Mutating a minibinder against a Copia-like domain protein

The target is the retrotransposon Copia-like N-terminal domain-containing protein from Ceratopteris richardii.

Target sequence: MANVDGMSQLTSDKLDKNNFHAWRFRMTNFLMGKGYWKYIEGENENALQLPERNRTADQVRAYEEWNQGARKIMYWLSVSIHDNMIGHIQDAKTPKEAWNSLVTLYETIATCRFRCGSGKAYHYLQRYS

Starting binder sequence: QSLGNFTPVEQIKIFMQMAREMAHSPEFQAAVAKIKEEDSEAAYFALLDKAGDENMEKLKAMQ

Backbone model:
Amino acid sequence: MANVDGMSQLTSDKLDKNNFHAWRFRMTNFLMGKGYWKYIEGENENALQLPERNRTADQVRAYEEWNQGARKIMYWLSVSIHDNMIGHIQDAKTPKEAWNSLVTLYETIATCRFRCGSGKAYHYLQRYS
Amino acid sequence: QSLGNFTPVEQIKIFMQMAREMAHSPEFQAAVAKIKEEDSEAAYFALLDKAGDENMEKLKAMQ
Repeated sequence: MANVDGMSQLTSDKLDKNNFHAWRFRMTNFLMGKGYWKYIEGENENALQLPERNRTADQVRAYEEWNQGARKIMYWLSVSIHDNMIGHIQDAKTPKEAWNSLVTLYETIATCRFRCGSGKAYHYLQRYS
Repeated sequence: QSLGNFTPVEQIKIFMQMAREMAHSPEFQAAVAKIKEEDSEAAYFALLDKAGDENMEKLKAMQ
């Protein structure tokens, strides 16, 4: 089909260096719409802990709900990235850690291209290879 | 044997593996192809949401 470039920007496209900003925008909106953005920026950034003793039913329920949401976010990220990128998130303890690992990697690349311009990008690439 | 003693970290890793297996399946790829024909972002995320719920039920049944 003549629309291959147009289809590379569809929601089903996996994260890569060419679609990072579109992917970030769409995934952010999805997480916000599901009420999960608080795992990235908000009250759920840190893993809930259960006390070793004197647990209340409310504490156990909040702990399980936190972990269920965390599993869902990690699931959605896993579907949305290529297999060779799984290593960047597979050991994350929280969705925030996984999200930041991906965003920092691609945002650094985008920032370097923007700030360096074409003439100086060669020297920076030599330093990073 | 029951999987009832999985830690939260282990459950995340199991769930991530289920996601990878689903993403490679012909059924999922066919569903995505139909969604591209409809050009519906909402349908794609609804597919992911439903699949996540189904795989969560599979995880519970393994415990």

Nothing here has been measured at the bench: the structures and all effects on binding are computed predictions.

1. With the starting binder as the reference, what does Q11K/K36R do? The variant ranks about the same, so the reference stays. In the binder's first helix, Q11 hydrogen-bonds to target R71; K11 still lies against that arginine but replaces the bond with a nearby like charge. In the second helix, binder K36 rests on target M7 and L10, whereas R36 only grazes target T11. Either these contacts matter little, or new packing between binder D49 and target K34 offsets their loss.

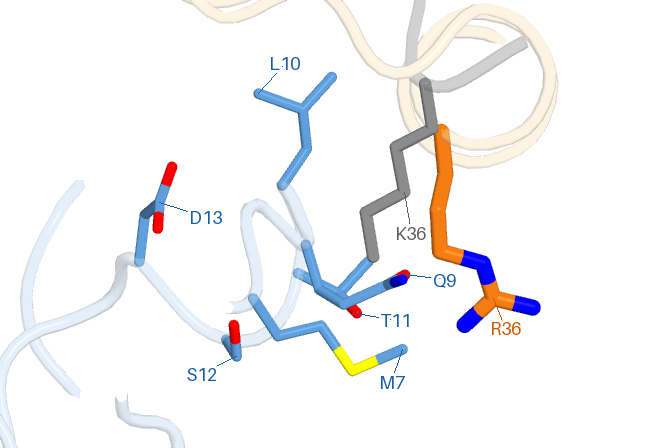
Binder mutation K36R near target M7, L10 and T11, with the old side chain in gray, the new one in orange and target residues in blue. Throughout, dashed lines are the polar contacts of just the one model drawn; the discussion ignores those that don't recur across predictions.

2. How does R20M/G52M fare? It is predicted to impair binding severely. Binder R20, in the first helix, forms a salt bridge with target D83 and leans on target I86, while binder G52, in the third helix, just reaches target Y75. The variant cannot be placed reliably, so its contacts are unknown. Methionine cannot supply the salt bridge and may be too large for the glycine's space, and either change could be responsible.

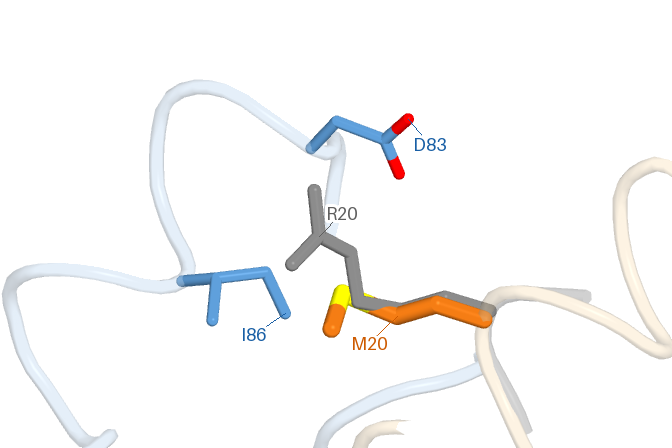
Binder mutation R20M beside target D83 and I86.

3. What follows from A19M/M56I? The modelled interaction gets much weaker. Binder A19 sits against target Y75 from the first helix, and binder M56 lies along target Q68 and R71 from the third. No dependable arrangement emerges for the variant. A long side chain at 19 may crowd the tyrosine, or the branched isoleucine may lack the reach of methionine.

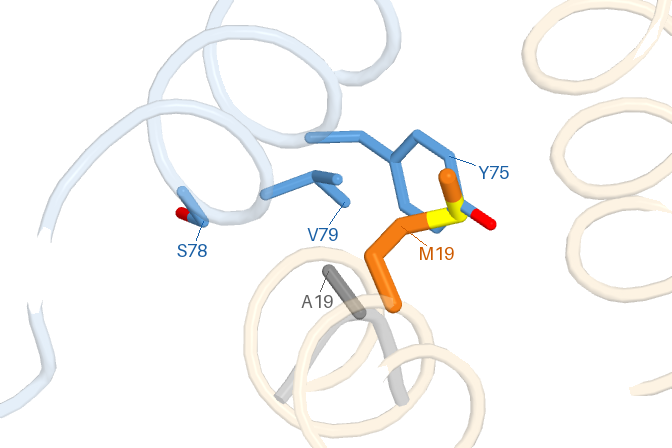
Binder mutation A19M near target Y75, S78 and V79, with the variant laid onto the earlier design's pose.

4. Where does A19T/L59Q rank? Far worse than the reference, and with a binding geometry too uncertain to read. Binder L59, in the third helix, only brushes target R71, whereas binder A19 presses on target Y75. Even threonine's modest, polar branch may be unwelcome beside that ring, although losing the leucine could also disturb the binder's own packing.

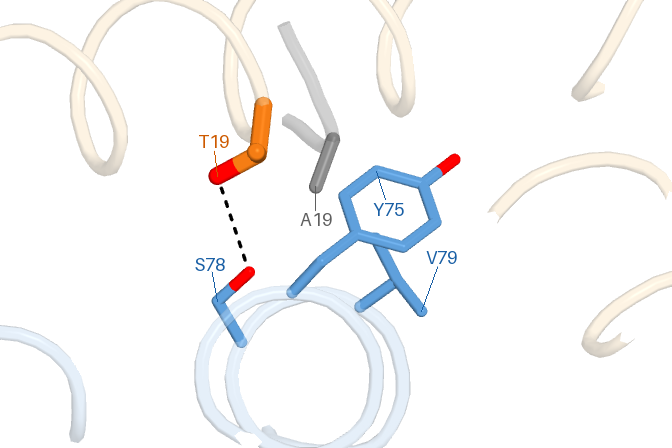
Binder mutation A19T with target Y75, S78 and V79.

5. What is the effect of S40D/F45W? It is predicted to improve binding, and the variant becomes the reference. In the binder's third helix, F45 meets only target F30, while W45 spreads across target T11, R26, M27 and F30. Binder L59 also settles against target R71. The binder's loop residue S40 skims target T11, and D40 has no lasting contact. The broader aromatic ring is thus the likelier source of the gain, though it is not tested alone.

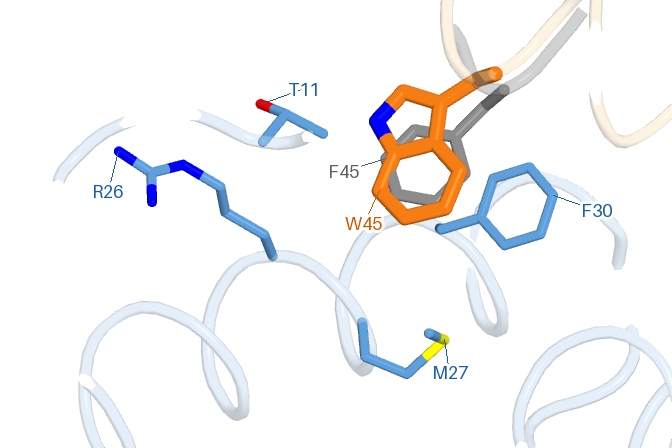
Binder mutation F45W among target T11, R26, M27 and F30.

6. How does F15Y/K36L compare with this new reference? It is computed to be strongly unfavorable. In the first helix, binder Y15 keeps the contacts of F15 with target R71 and Y75, so any cost of the added hydroxyl is not evident from them. Binder K36, which in this reference touches target L10 and S12 and pairs with target D13, becomes a leucine that scarcely reaches target G6. Binder E41 and W45 also leave target T11, though E41 gains a salt bridge to target R26. The lost lysine pairing and rearranged packing may both contribute.

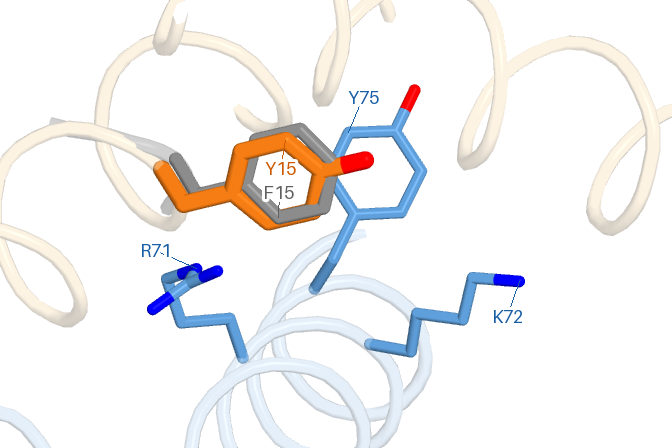
Binder mutation F15Y next to target R71, K72 and Y75.

7. What happens with M16R/K36R? The variant ranks far worse and has no trustworthy placement on the target. Binder M16, in the first helix, nestles among target M74, S78, I89 and Q90, a partly hydrophobic patch where burying a charge should be costly. Arginine at binder position 36 keeps the charge that pairs with target D13 and is tolerated in variant 1, so suspicion falls mainly on M16R.

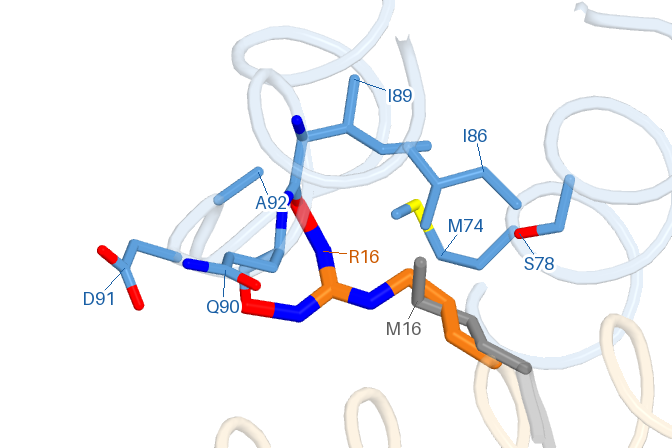
Binder mutation M16R facing target M74, S78, I89 and Q90.

8. How does the binder respond to P8Y/Y44S? Its modelled interaction becomes far weaker. Binder P8, at the start of the first helix, rests against target Y63 and N67, and binder Y44, in the third, covers target T11 and S12. The new contacts cannot be assigned with confidence. Added bulk at one site and a lost aromatic surface at the other are both plausible causes.

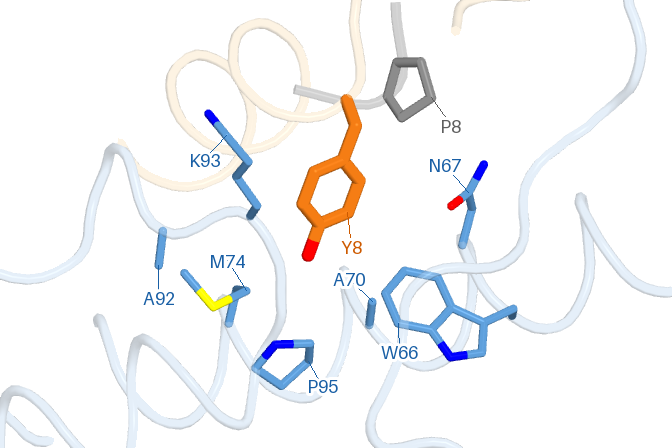
Binder mutation P8Y near target W66, N67 and A70.

9. What does D49L/D53E change? The pair is predicted to impair binding greatly. These aspartates of the binder's third helix form salt bridges, D49 with target K34 and D53 with target K72. Binder L49 instead lies against target F30, K34 and W76, while E53, despite keeping its charge, holds no steady contact. The added hydrophobic packing apparently cannot replace well-placed charge pairs, even with a new bridge from binder E41 to target R26.

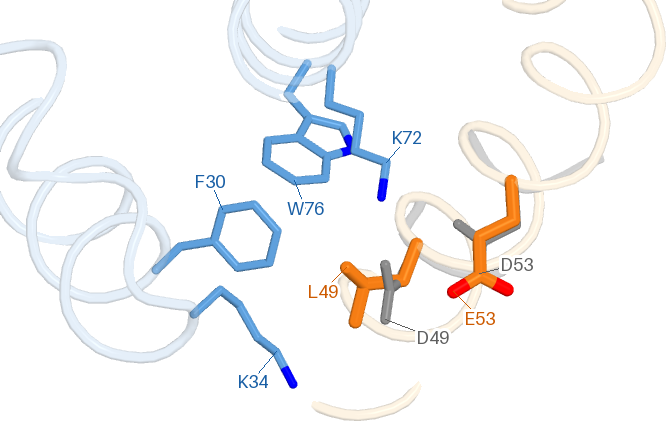
Binder mutations D49L/D53E with target F30, K34, K72 and W76.

10. What comes of L3Y/P8N? Predicted binding is essentially unchanged, and the reference is kept. The binder's loop residue L3 has no stable partner, whereas Y3 touches target L50 and E64 and hydrogen-bonds to target E64 and, through the backbone, Y63. Binder N8 retains the proline's packing on target Y63 and N67 and adds a hydrogen bond to that tyrosine. These gains may be offset by the cost of ordering a loose end, or by binder L59 leaving target R71.

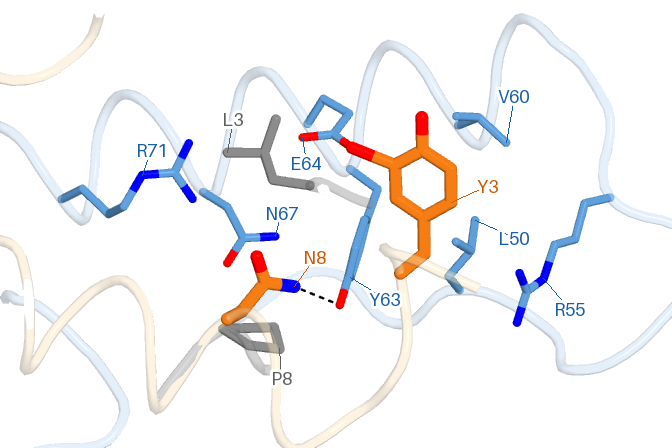
Binder mutations L3Y/P8N near target L50, Y63, E64 and N67, with the old binder laid onto the new pose.

11. How does K13L/D49Y rank? Much worse, with no convincing bound arrangement. Binder K13, in the first helix, forms a salt bridge with target D91, as binder D49 does with target K34. Neither replacement is charged, so the loss of these pairings is a reasonable explanation. It agrees with variant 9, although D49 is again not changed alone.

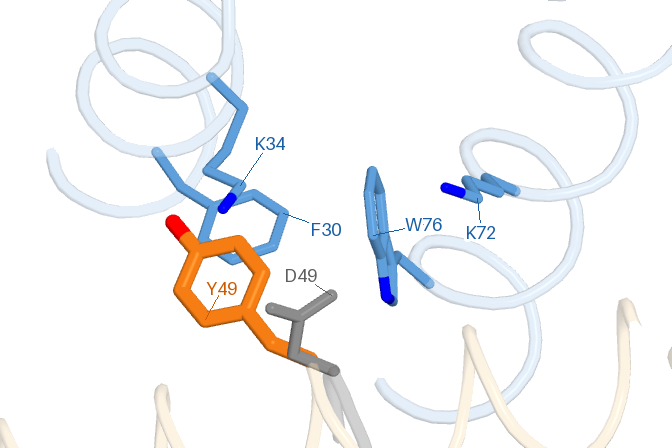
Binder mutation D49Y beside target F30, K34, K72 and W76.

12. What is predicted for L3Q/K36H? The modelled interaction gets weaker. Binder position 3 makes no persistent contact as either leucine or glutamine. Binder H36 touches target S12 and D13 but lacks the lysine's salt bridge to D13, as expected of a shorter, mostly neutral side chain. Binder Y44 also shifts from target T11 and S12 to D13, and binder E41 loses target T11. The cost probably arises in this region.

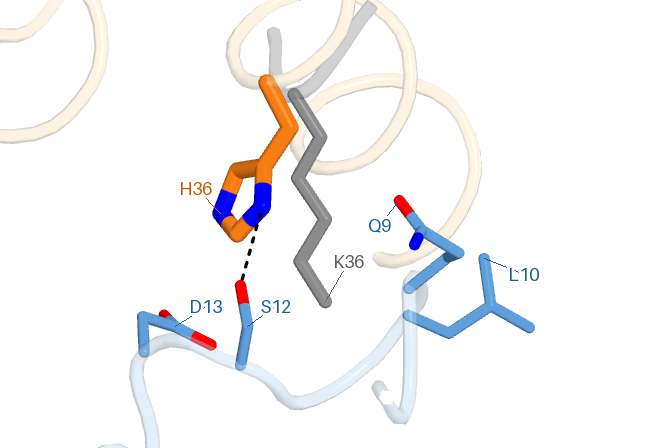
Binder mutation K36H with target L10, S12 and D13.

13. What does A51L/G52A do? It is computed to be strongly favorable, and the variant becomes the reference. In the third helix, binder A51 and G52 only graze target Y75; now L51 lies against that ring and A52 fits against target Y75 and W76. Elsewhere, binder A19 gains target S78, binder A23 gains target V79 and binder E41 pairs with target R26, while binder M16 and M22 give up some packing. The mutations probably fill space around the aromatic rings, and alanine should steady the helix better than glycine, but their shares cannot be separated.

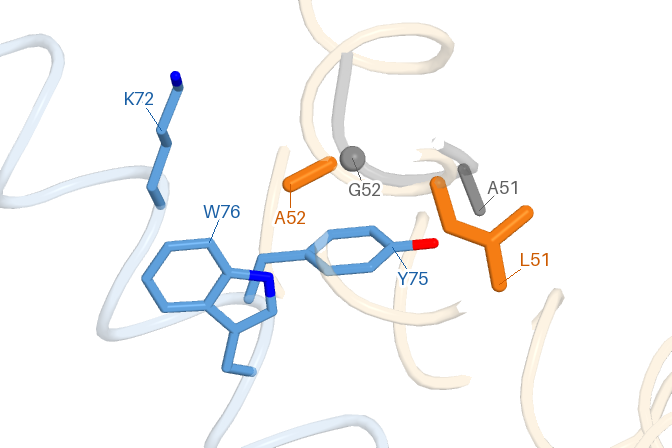
Binder mutations A51L/G52A beside target K72, Y75 and W76.

14. How does T7S/H24K compare with the updated reference? It ranks about level and is not carried forward. Binder position 7, in a loop, has no regular target contact before or after. In the first helix, the hydrogen bond from binder H24 to target D83 becomes a salt bridge from K24, while binder A23 loses target V79. The aspartate seems to accept either polar partner.

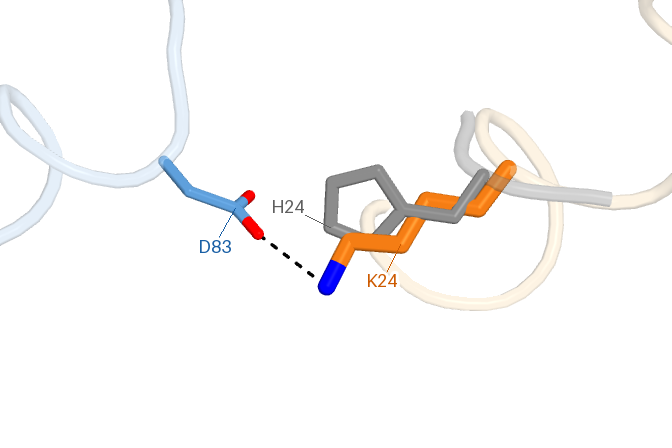
Binder mutation H24K next to target D83.

15. What results from Q1G/A19K? The pair is predicted to impair binding sharply. The binder's first residue engages nothing steadily in either form. Binder K19 gives up the alanine's place on target Y75 and S78 to touch target V79 and pair with target D83. The whole binder shifts, forming some new contacts but pulling its Q11 and I12 off target R71 and its P8 off target N67. Lysine probably does not fit where alanine sits, and its salt bridge does not repay the displacement.

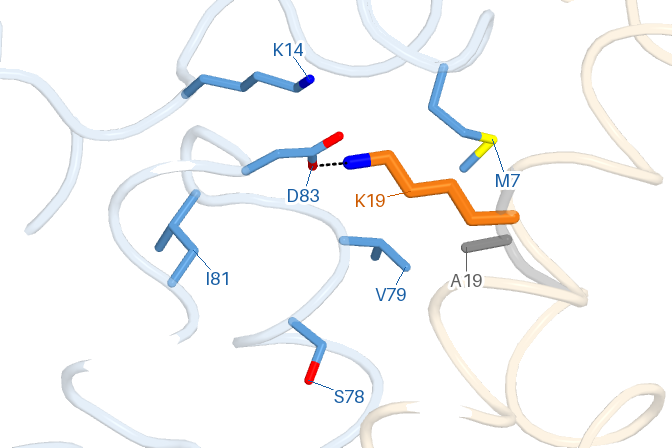
Binder mutation A19K near target S78, V79 and D83, with the old binder laid onto the new pose.

16. Where does H24F/D53T stand? It ranks worse than the reference. Binder F24 lies against target D83 but cannot offer the histidine's hydrogen bond, and binder T53 hardly reaches target K72, the aspartate's salt-bridge partner. Binder A23 also loses target V79, but that happens without penalty in variant 14, so the lost polar interactions are the more likely cause.

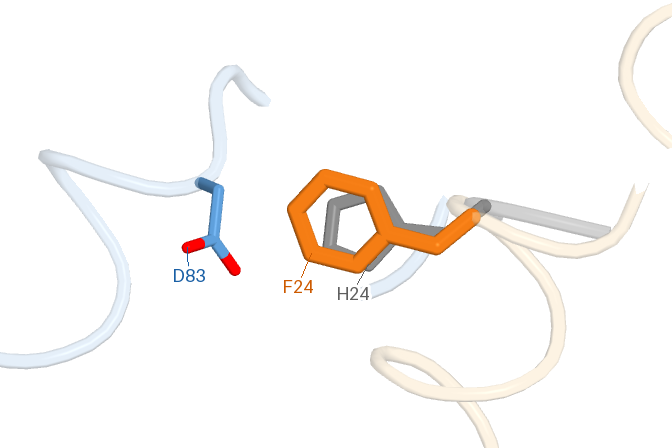
Binder mutation H24F beside target D83.

17. What effect does R20Q/L48F have? The modelled interaction is much weaker. Binder Q20 still touches target I86 but loses the arginine's salt bridge to target D83. In the third helix, binder F48 preserves the leucine's packing and backbone hydrogen bond with target W76 and adds contact with target V79. The missing charge is the clearer suspect, consistent with variant 2, though strain from the larger ring cannot be excluded.

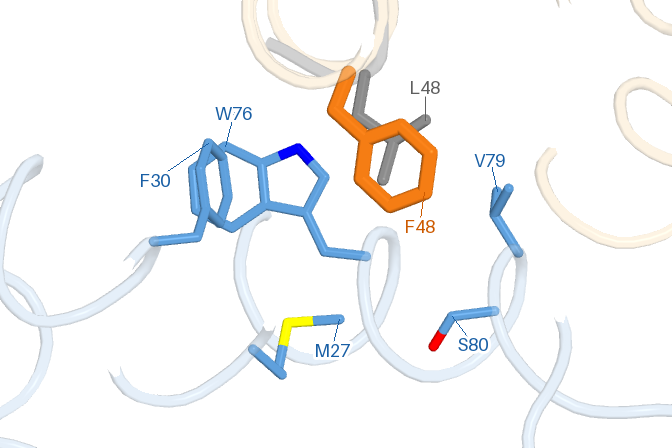
Binder mutation L48F among target M27, F30, W76 and V79.

18. How does F15D/A19L fare? It is computed to be highly unfavorable, and its position on the target is unresolved. Binder F15 covers target R71 and Y75, and binder A19 tucks against target Y75 and S78. Aspartate might attract the arginine but removes the aromatic surface, while leucine adds bulk where variants 3, 4 and 15 suggest there is little room.

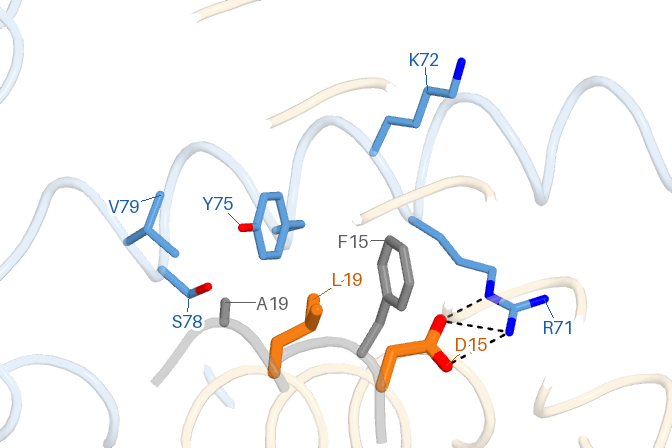
Binder mutations F15D/A19L with target R71, Y75, S78 and V79.

The best design overall is variant 13, which carries S40D/F45W/A51L/G52A. It ranks far better than the starting binder, and its interface is predicted with confidence.

Final binder sequence: QSLGNFTPVEQIKIFMQMAREMAHSPEFQAAVAKIKEEDDEAAYWALLDKLADENMEKLKAMQ

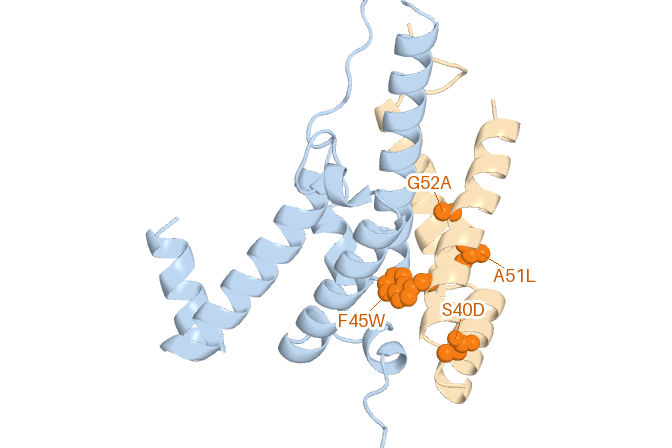
The whole final complex, with the target in pale blue, the binder in pale orange and the side chains that differ from the start as orange spheres.

The predictions favor a binder that fits closely around the target helix bearing R71, M74, Y75, W76 and V79. On the binder's first helix, that means an aromatic F15, hydrophobic I12 and M16, and a small A19. On its third, it means nonpolar L48, L51, A52 and M56, with N55 hydrogen-bonding to target Y75 and a broad W45 covering target R26, M27 and F30.

Around this core, the predictions favor matched charges: binder K13 with target D91, binder R20 with target D83, binder D49 with target K34, and binder D53 with target K72. Binder position 24 appears to need a hydrogen-bond donor such as histidine or lysine, and position 36 does best with a positive charge.

They argue against enlarging binder A19, placing a charge at binder position 15 or 16, and trading salt bridges for neutral side chains, and they show no net reward for extra contacts near the binder's N-terminus. Because the mutations come in pairs, these preferences for single positions remain inferences.